Q: A glutamate on one of the target's helices sits in a cluster of hydrogen bonds from a nanobody loop. What surrounds it in these two starting sequences?

Target, a methyl-accepting chemotaxis protein from Synechocystis: MGIAVWSEDLACGYELIDLQHQHLFSLINSLDESLQKPITREELSLLLADLLEYTGFHFRCEEELMWSLDYPHLFEHRTIHEKLTKQVMDLQFRLQHEESTLAVFFDVSSFLADWLRHHIQENDIKMIHFVRRVLKEKQEQGKQVQAIG

Starting nanobody: QVQLVESGGGLVQAGDSLRLACAASGIDFEQFAMGWFRQAPGKEREYIARISPGGLNIYYADSVKGRYTISRDNAKNTAYLQMNSLKPEDTANYYCAATGGFSLLLRESGINYWGQGTQVTVSS

A: That is the target's E53, numbering sequentially along each chain. The nanobody's CDR2 meets it and the nearby D50, while CDR3 lies across a leucine-rich helical surface and reaches E43. All structures and binding outcomes here come from computation, and none is measured. Each round tests a change on the parent, the best design so far.

Q: The first round is S52R, in CDR2. The serine hydrogen-bonds to the target's E53. What does arginine do?

A: The design ranks lower, and no reliable bound structure emerges. The charge suits this acidic patch, but arginine is probably too long to replace a short, close hydrogen bond.

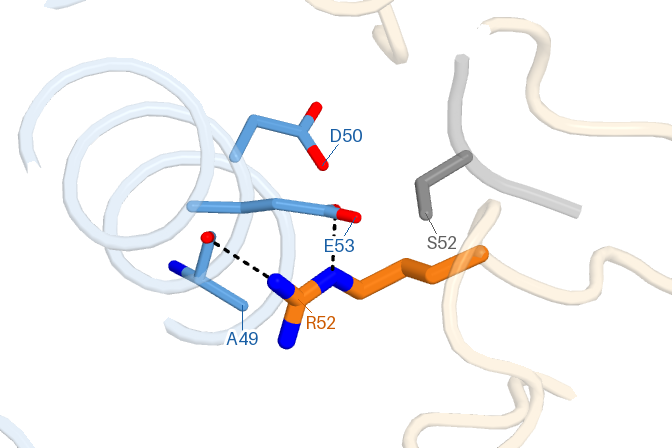
S52R near the target's A49, D50 and E53, with the old side chain gray, the new one orange and target residues blue. Here and below, any dashes link polar atoms that lie close in one sampled model; the text follows the consensus of the predictions, so the two can differ.

Q: In CDR3, F102 packs against the target's L27 and S30. How does F102L fare?

A: It is predicted to bind more tightly and becomes the parent. Leucine keeps those contacts, adds the target's L31 and D50, and makes a backbone hydrogen bond to S34. The binder's G55 also gains a backbone bond to E53. A smaller, flexible side chain may settle into this surface better than a rigid ring.

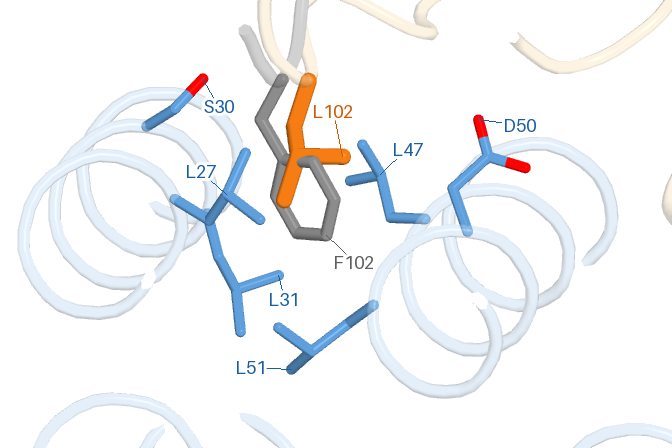
F102L among the target's L27, S30, L31, L47, D50 and L51.

Q: R107 forms a salt bridge with the target's E43. What about R107L?

A: The modelled interaction gets far weaker, with no convincing placement for the nanobody. Leucine cannot pair with a carboxylate, so the change likely removes an anchor for CDR3.

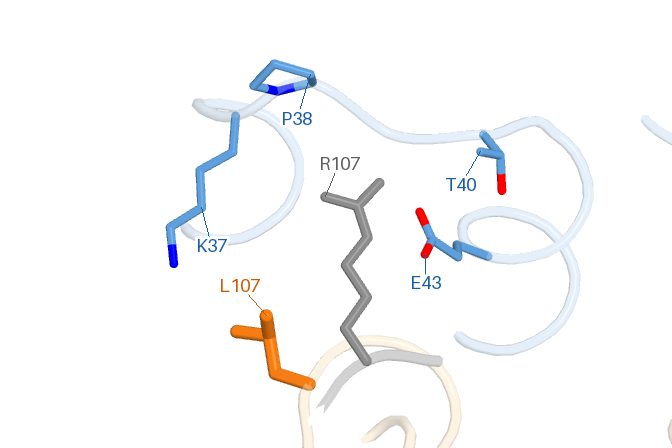
R107L beside the target's K37, P38, T40 and E43.

Q: In this parent, L104 only grazes the target's E43. What follows from L104Y?

A: The ranking is about the same, so leucine stays. Tyrosine finds no lasting contact, suggesting that neither side chain contributes much in this arrangement.

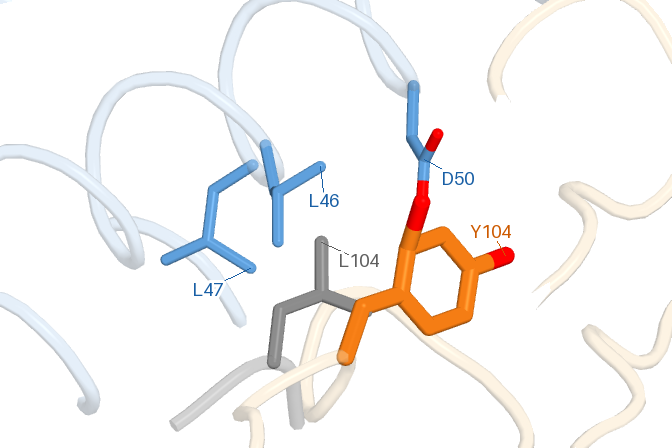
L104Y with the target's L46, L47 and D50.

Q: L56 rests against the target's E53 and hydrogen-bonds to it through the backbone. And L56M?

A: Predicted binding is essentially unchanged, and the parent stands. Methionine makes the same contacts, as might be expected of a flexible, nonpolar side chain of similar size.

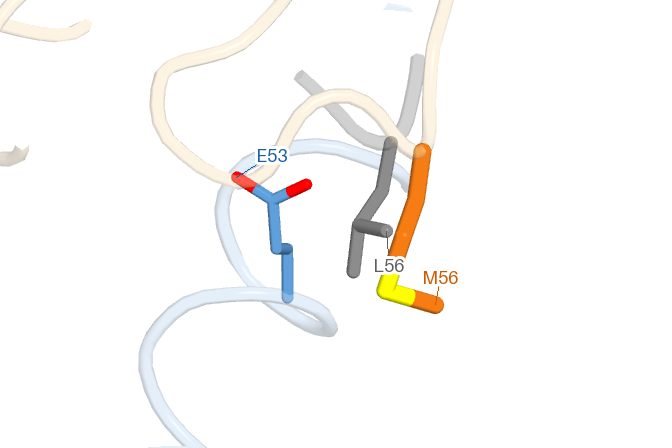
L56M next to the target's E53.

Q: L105 has no stable contact with the target in this parent. What happens with L105P?

A: This design ranks far higher and is carried forward. Proline packs against the target's E43, L46 and L47. Around it, the binder's L102 reaches L47, and the backbones of S103 and L104 hydrogen-bond to S30 and S34 respectively, although L106 loses touch with E43. Proline restricts the backbone, so it may hold CDR3 in a shape that fits the helices.

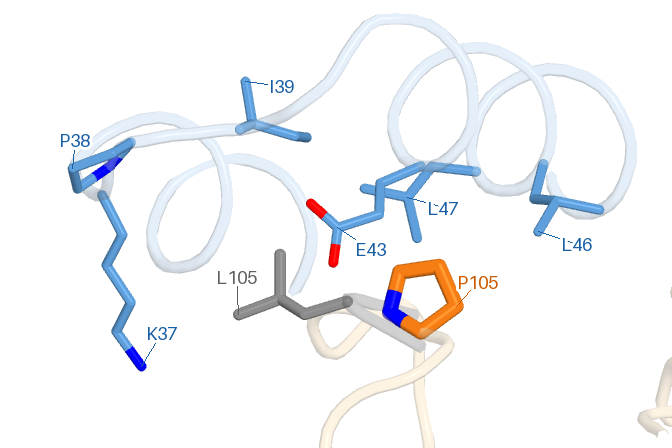
L105P with the target's K37, P38, I39, E43, L46 and L47.

Q: S103 now has that backbone bond to the target's S30. How does S103I compare?

A: It is predicted to bind far more weakly, and its position on the target is uncertain. Isoleucine could in principle make the same backbone bond, so its bulk or the loss of the serine hydroxyl is the likelier cause.

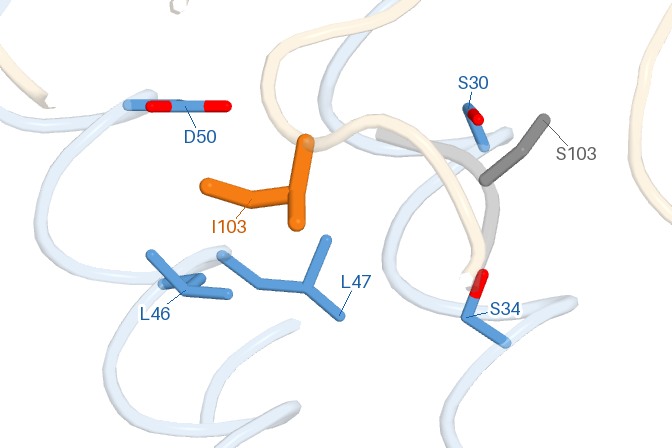
S103I overlaid on the parent's pose, near the target's S30, S34, L46, L47 and D50.

Q: The binder's R50 makes a salt bridge with the target's D50. What comes of R50N?

A: The ranking falls a long way, and the prediction settles on no clear complex. Asparagine is shorter and neutral, which probably leaves the aspartate without its charge partner.

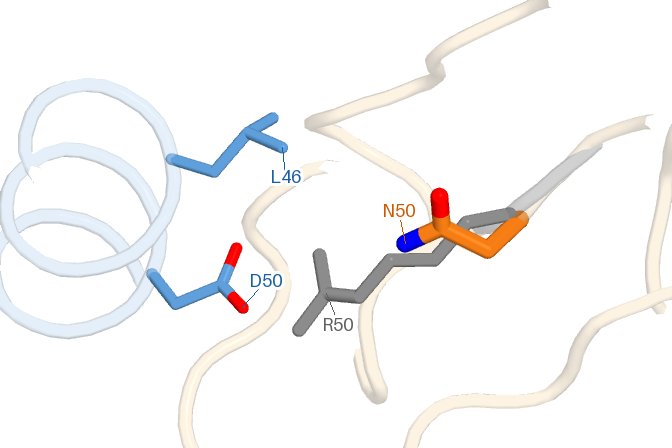
R50N overlaid on the parent's pose, by the target's L46 and D50.

Q: L56 still packs on the target's E53 and bonds to it through the backbone. What does L56V do?

A: The modelled interaction becomes much weaker. Valine keeps both kinds of contact, so these don't explain the drop. Unlike leucine and methionine, it branches right beside the backbone, which might strain the CDR2 turn.

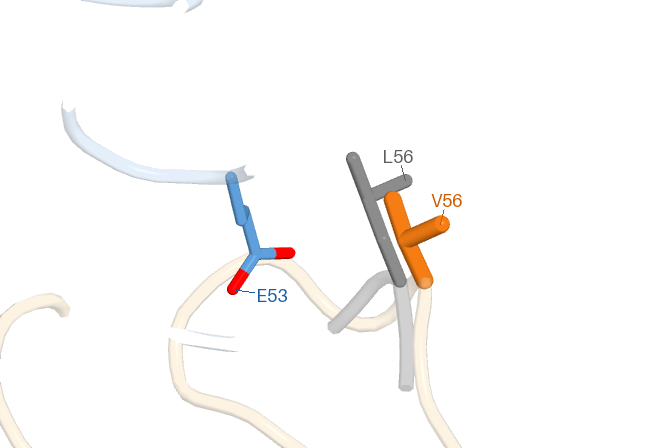
L56V next to the target's E53.

Q: P53 of the binder only brushes the target's D50 and E53. What about P53K?

A: It ranks far lower. Lysine hardly reaches E53 and forms no salt bridge. Further away, the binder's Q31 loses its packing on H23, and S103 and L104 lose their backbone bonds to the target. The proline may be shaping CDR2 and, through it, the seating of the whole nanobody.

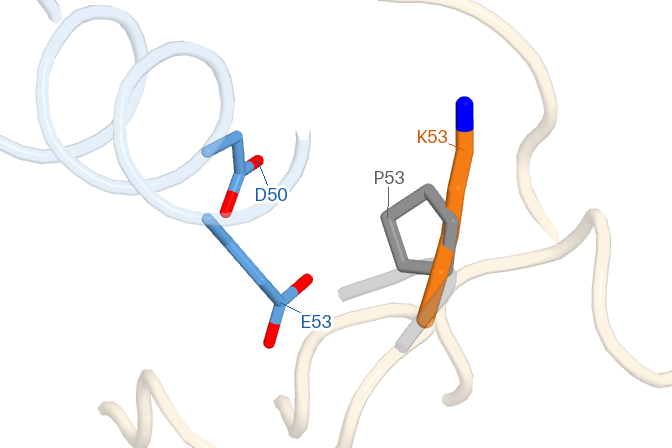
P53K near the target's D50 and E53.

Q: P105 sits against the target's E43, L46 and L47. How does P105G turn out?

A: Binding is predicted to be much weaker. Glycine holds no steady contact, L102 loses the target's L47, and the backbone bonds from S103 and L104 disappear, while L106 regains E43. This largely undoes the contacts that came with proline, as a looser loop might.

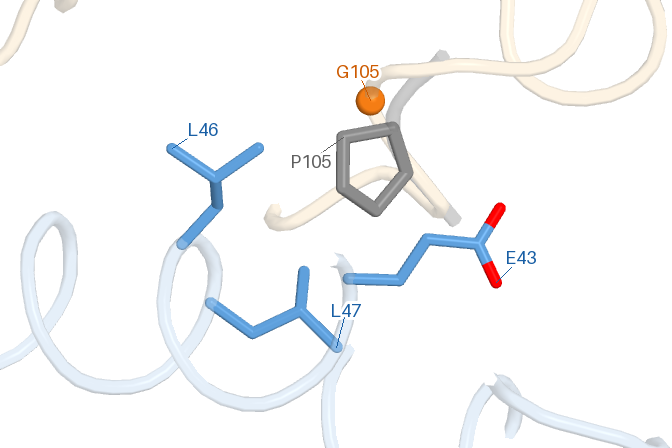
P105G with the target's E43, L46 and L47.

Q: And P105V, replacing the same proline against the same target residues?

A: That also ranks far below the parent. Valine packs on E43, L46 and L47, yet S103 and L104 again lose their backbone bonds. With leucine, glycine and valine all behind proline, the backbone constraint seems to matter more than nonpolar contact alone.

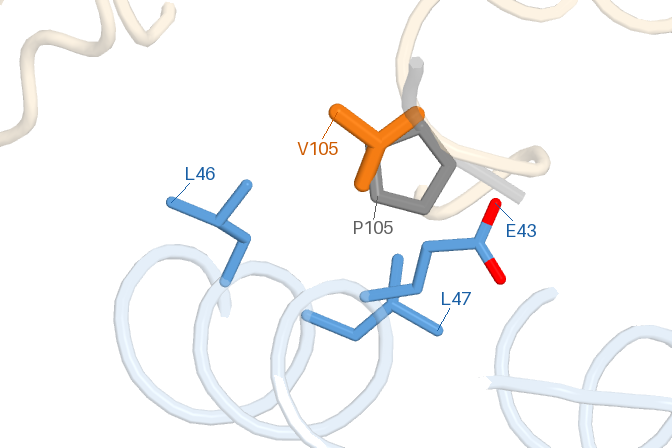
P105V with the target's E43, L46 and L47.

Q: G54 hydrogen-bonds to the target's E53 through its backbone. What is the result of G54D?

A: The modelled interaction weakens sharply, and no dependable binding arrangement appears. Aspartate would put a negative charge beside the glutamate, so repulsion is a plausible cause.

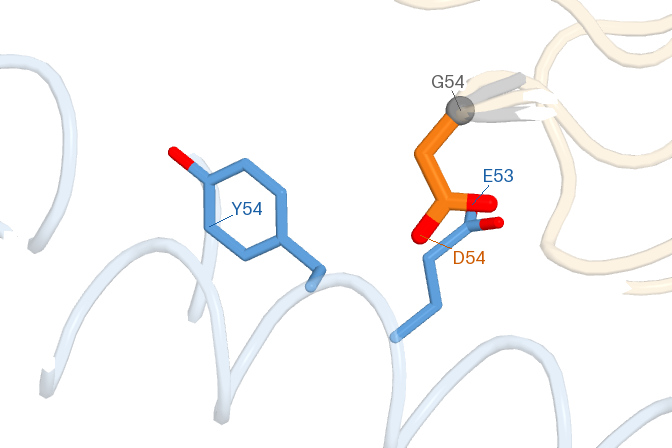
G54D overlaid on the parent's pose, near the target's E53 and Y54.

Q: L104 now touches the target's S34, K37 and I39, with a backbone bond to S34. What about L104F?

A: It ranks about level, and leucine is kept. Phenylalanine packs only on K37. The backbone bonds at 103 and 104 are lost, while L106 picks up E43. The position appears to tolerate rings, and losing those bonds evidently cannot fully explain the earlier drops.

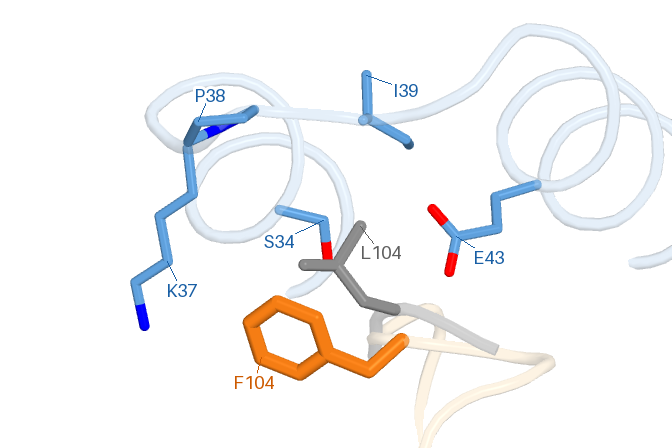
L104F with the target's S34, K37, P38, I39 and E43.

Q: In the current parent, R107 packs against and forms a salt bridge with the target's E43, and hydrogen-bonds to the backbone of P38. How does R107L do here?

A: Once more it is predicted to bind far more weakly, with no trustworthy pose. Leucine can supply neither polar interaction, and the improved CDR3 packing apparently cannot make up for them.

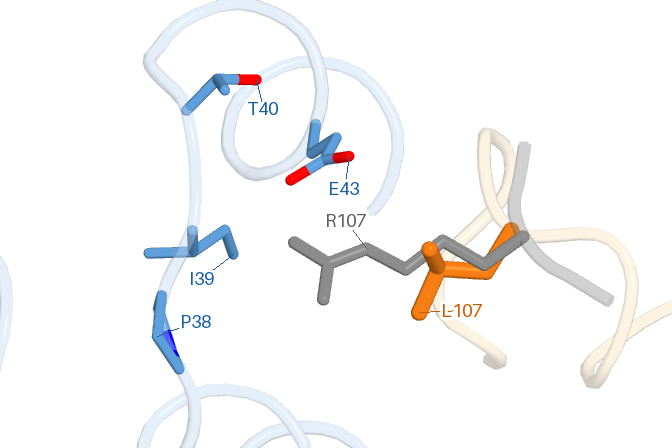
R107L beside the target's P38, I39, T40 and E43.

Q: Back at G54, with its backbone bond to the target's E53, what does G54L bring?

A: The modelled interaction gets stronger, making this the new parent. Leucine preserves the bond and adds packing against the target's E53 and F57. There is evidently room for a side chain, which supports charge as the trouble with aspartate.

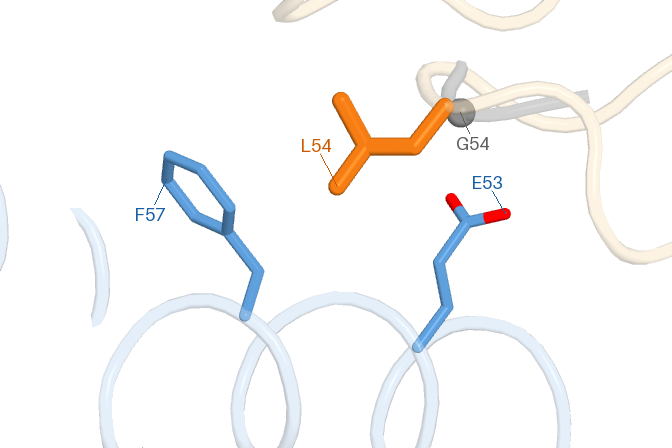
G54L against the target's E53 and F57.

Q: S103 still bonds through its backbone to the target's S30. How does S103R fare?

A: It ranks much lower. The bond is gone, and arginine merely skims the target's S30, S34 and L47. Since isoleucine also does badly, a small residue seems necessary for the loop to lie close to the helix.

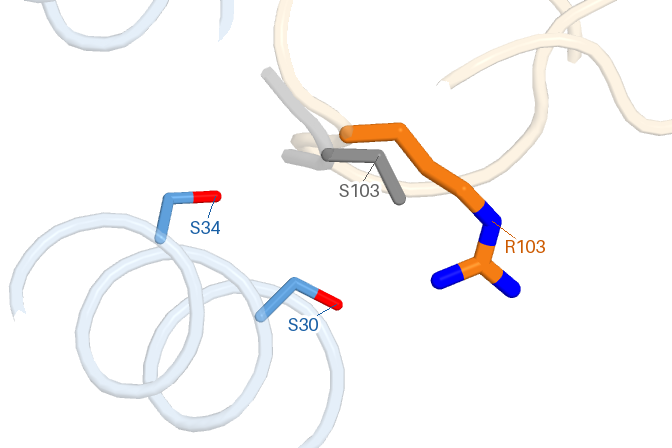
S103R near the target's S30 and S34.

Q: In CDR1, Q31 packs against the target's H23. What happens with Q31Y?

A: Predicted binding hardly moves, so glutamine remains. Tyrosine keeps H23 and adds the target's Y54, but extra contact at what is probably the rim of the site brings no clear gain.

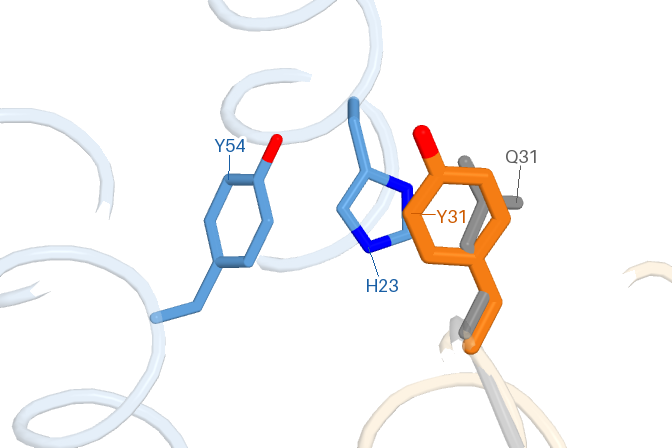
Q31Y with the target's H23 and Y54.

Q: Which design is best overall?

A: The one carrying F102L, L105P and G54L. It ranks far higher than the start, and its interface is predicted with confidence.

Final nanobody: QVQLVESGGGLVQAGDSLRLACAASGIDFEQFAMGWFRQAPGKEREYIARISPLGLNIYYADSVKGRYTISRDNAKNTAYLQMNSLKPEDTANYYCAATGGLSLPLRESGINYWGQGTQVTVSS

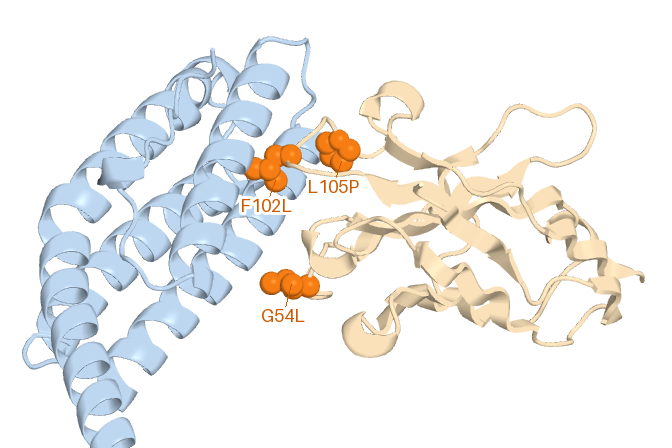
The final complex, with the target pale blue, the binder pale orange and side chains that differ from the start as orange spheres.

Q: What does this target want from a binder?

A: The predictions favor polar anchors flanking a closely fitted nonpolar loop. The binder's R50 pairs with the target's D50, and R107 with E43. The target's E53 takes hydrogen bonds from S52 and the backbone of binder residues 54 to 56, while N57 bonds to A49 and D50. Leucine at 54 adds packing on F57, and leucine or methionine suits 56.

In CDR3, the predictions favor leucine at 102 among the target's leucines, a small serine at 103, and proline at 105 against E43, L46 and L47, with L106 alongside on E42 and L46. Binder positions 31 and 104 accept the aromatic residues tried, without benefit.

They disfavor removing either arginine, replacing the prolines at 53 or 105, enlarging 52 or 103, valine at 56, and a negative charge at 54. Adding positive charge at 52 or 53 does not help either: even on this acidic surface, a side chain apparently has to fit before its charge can count.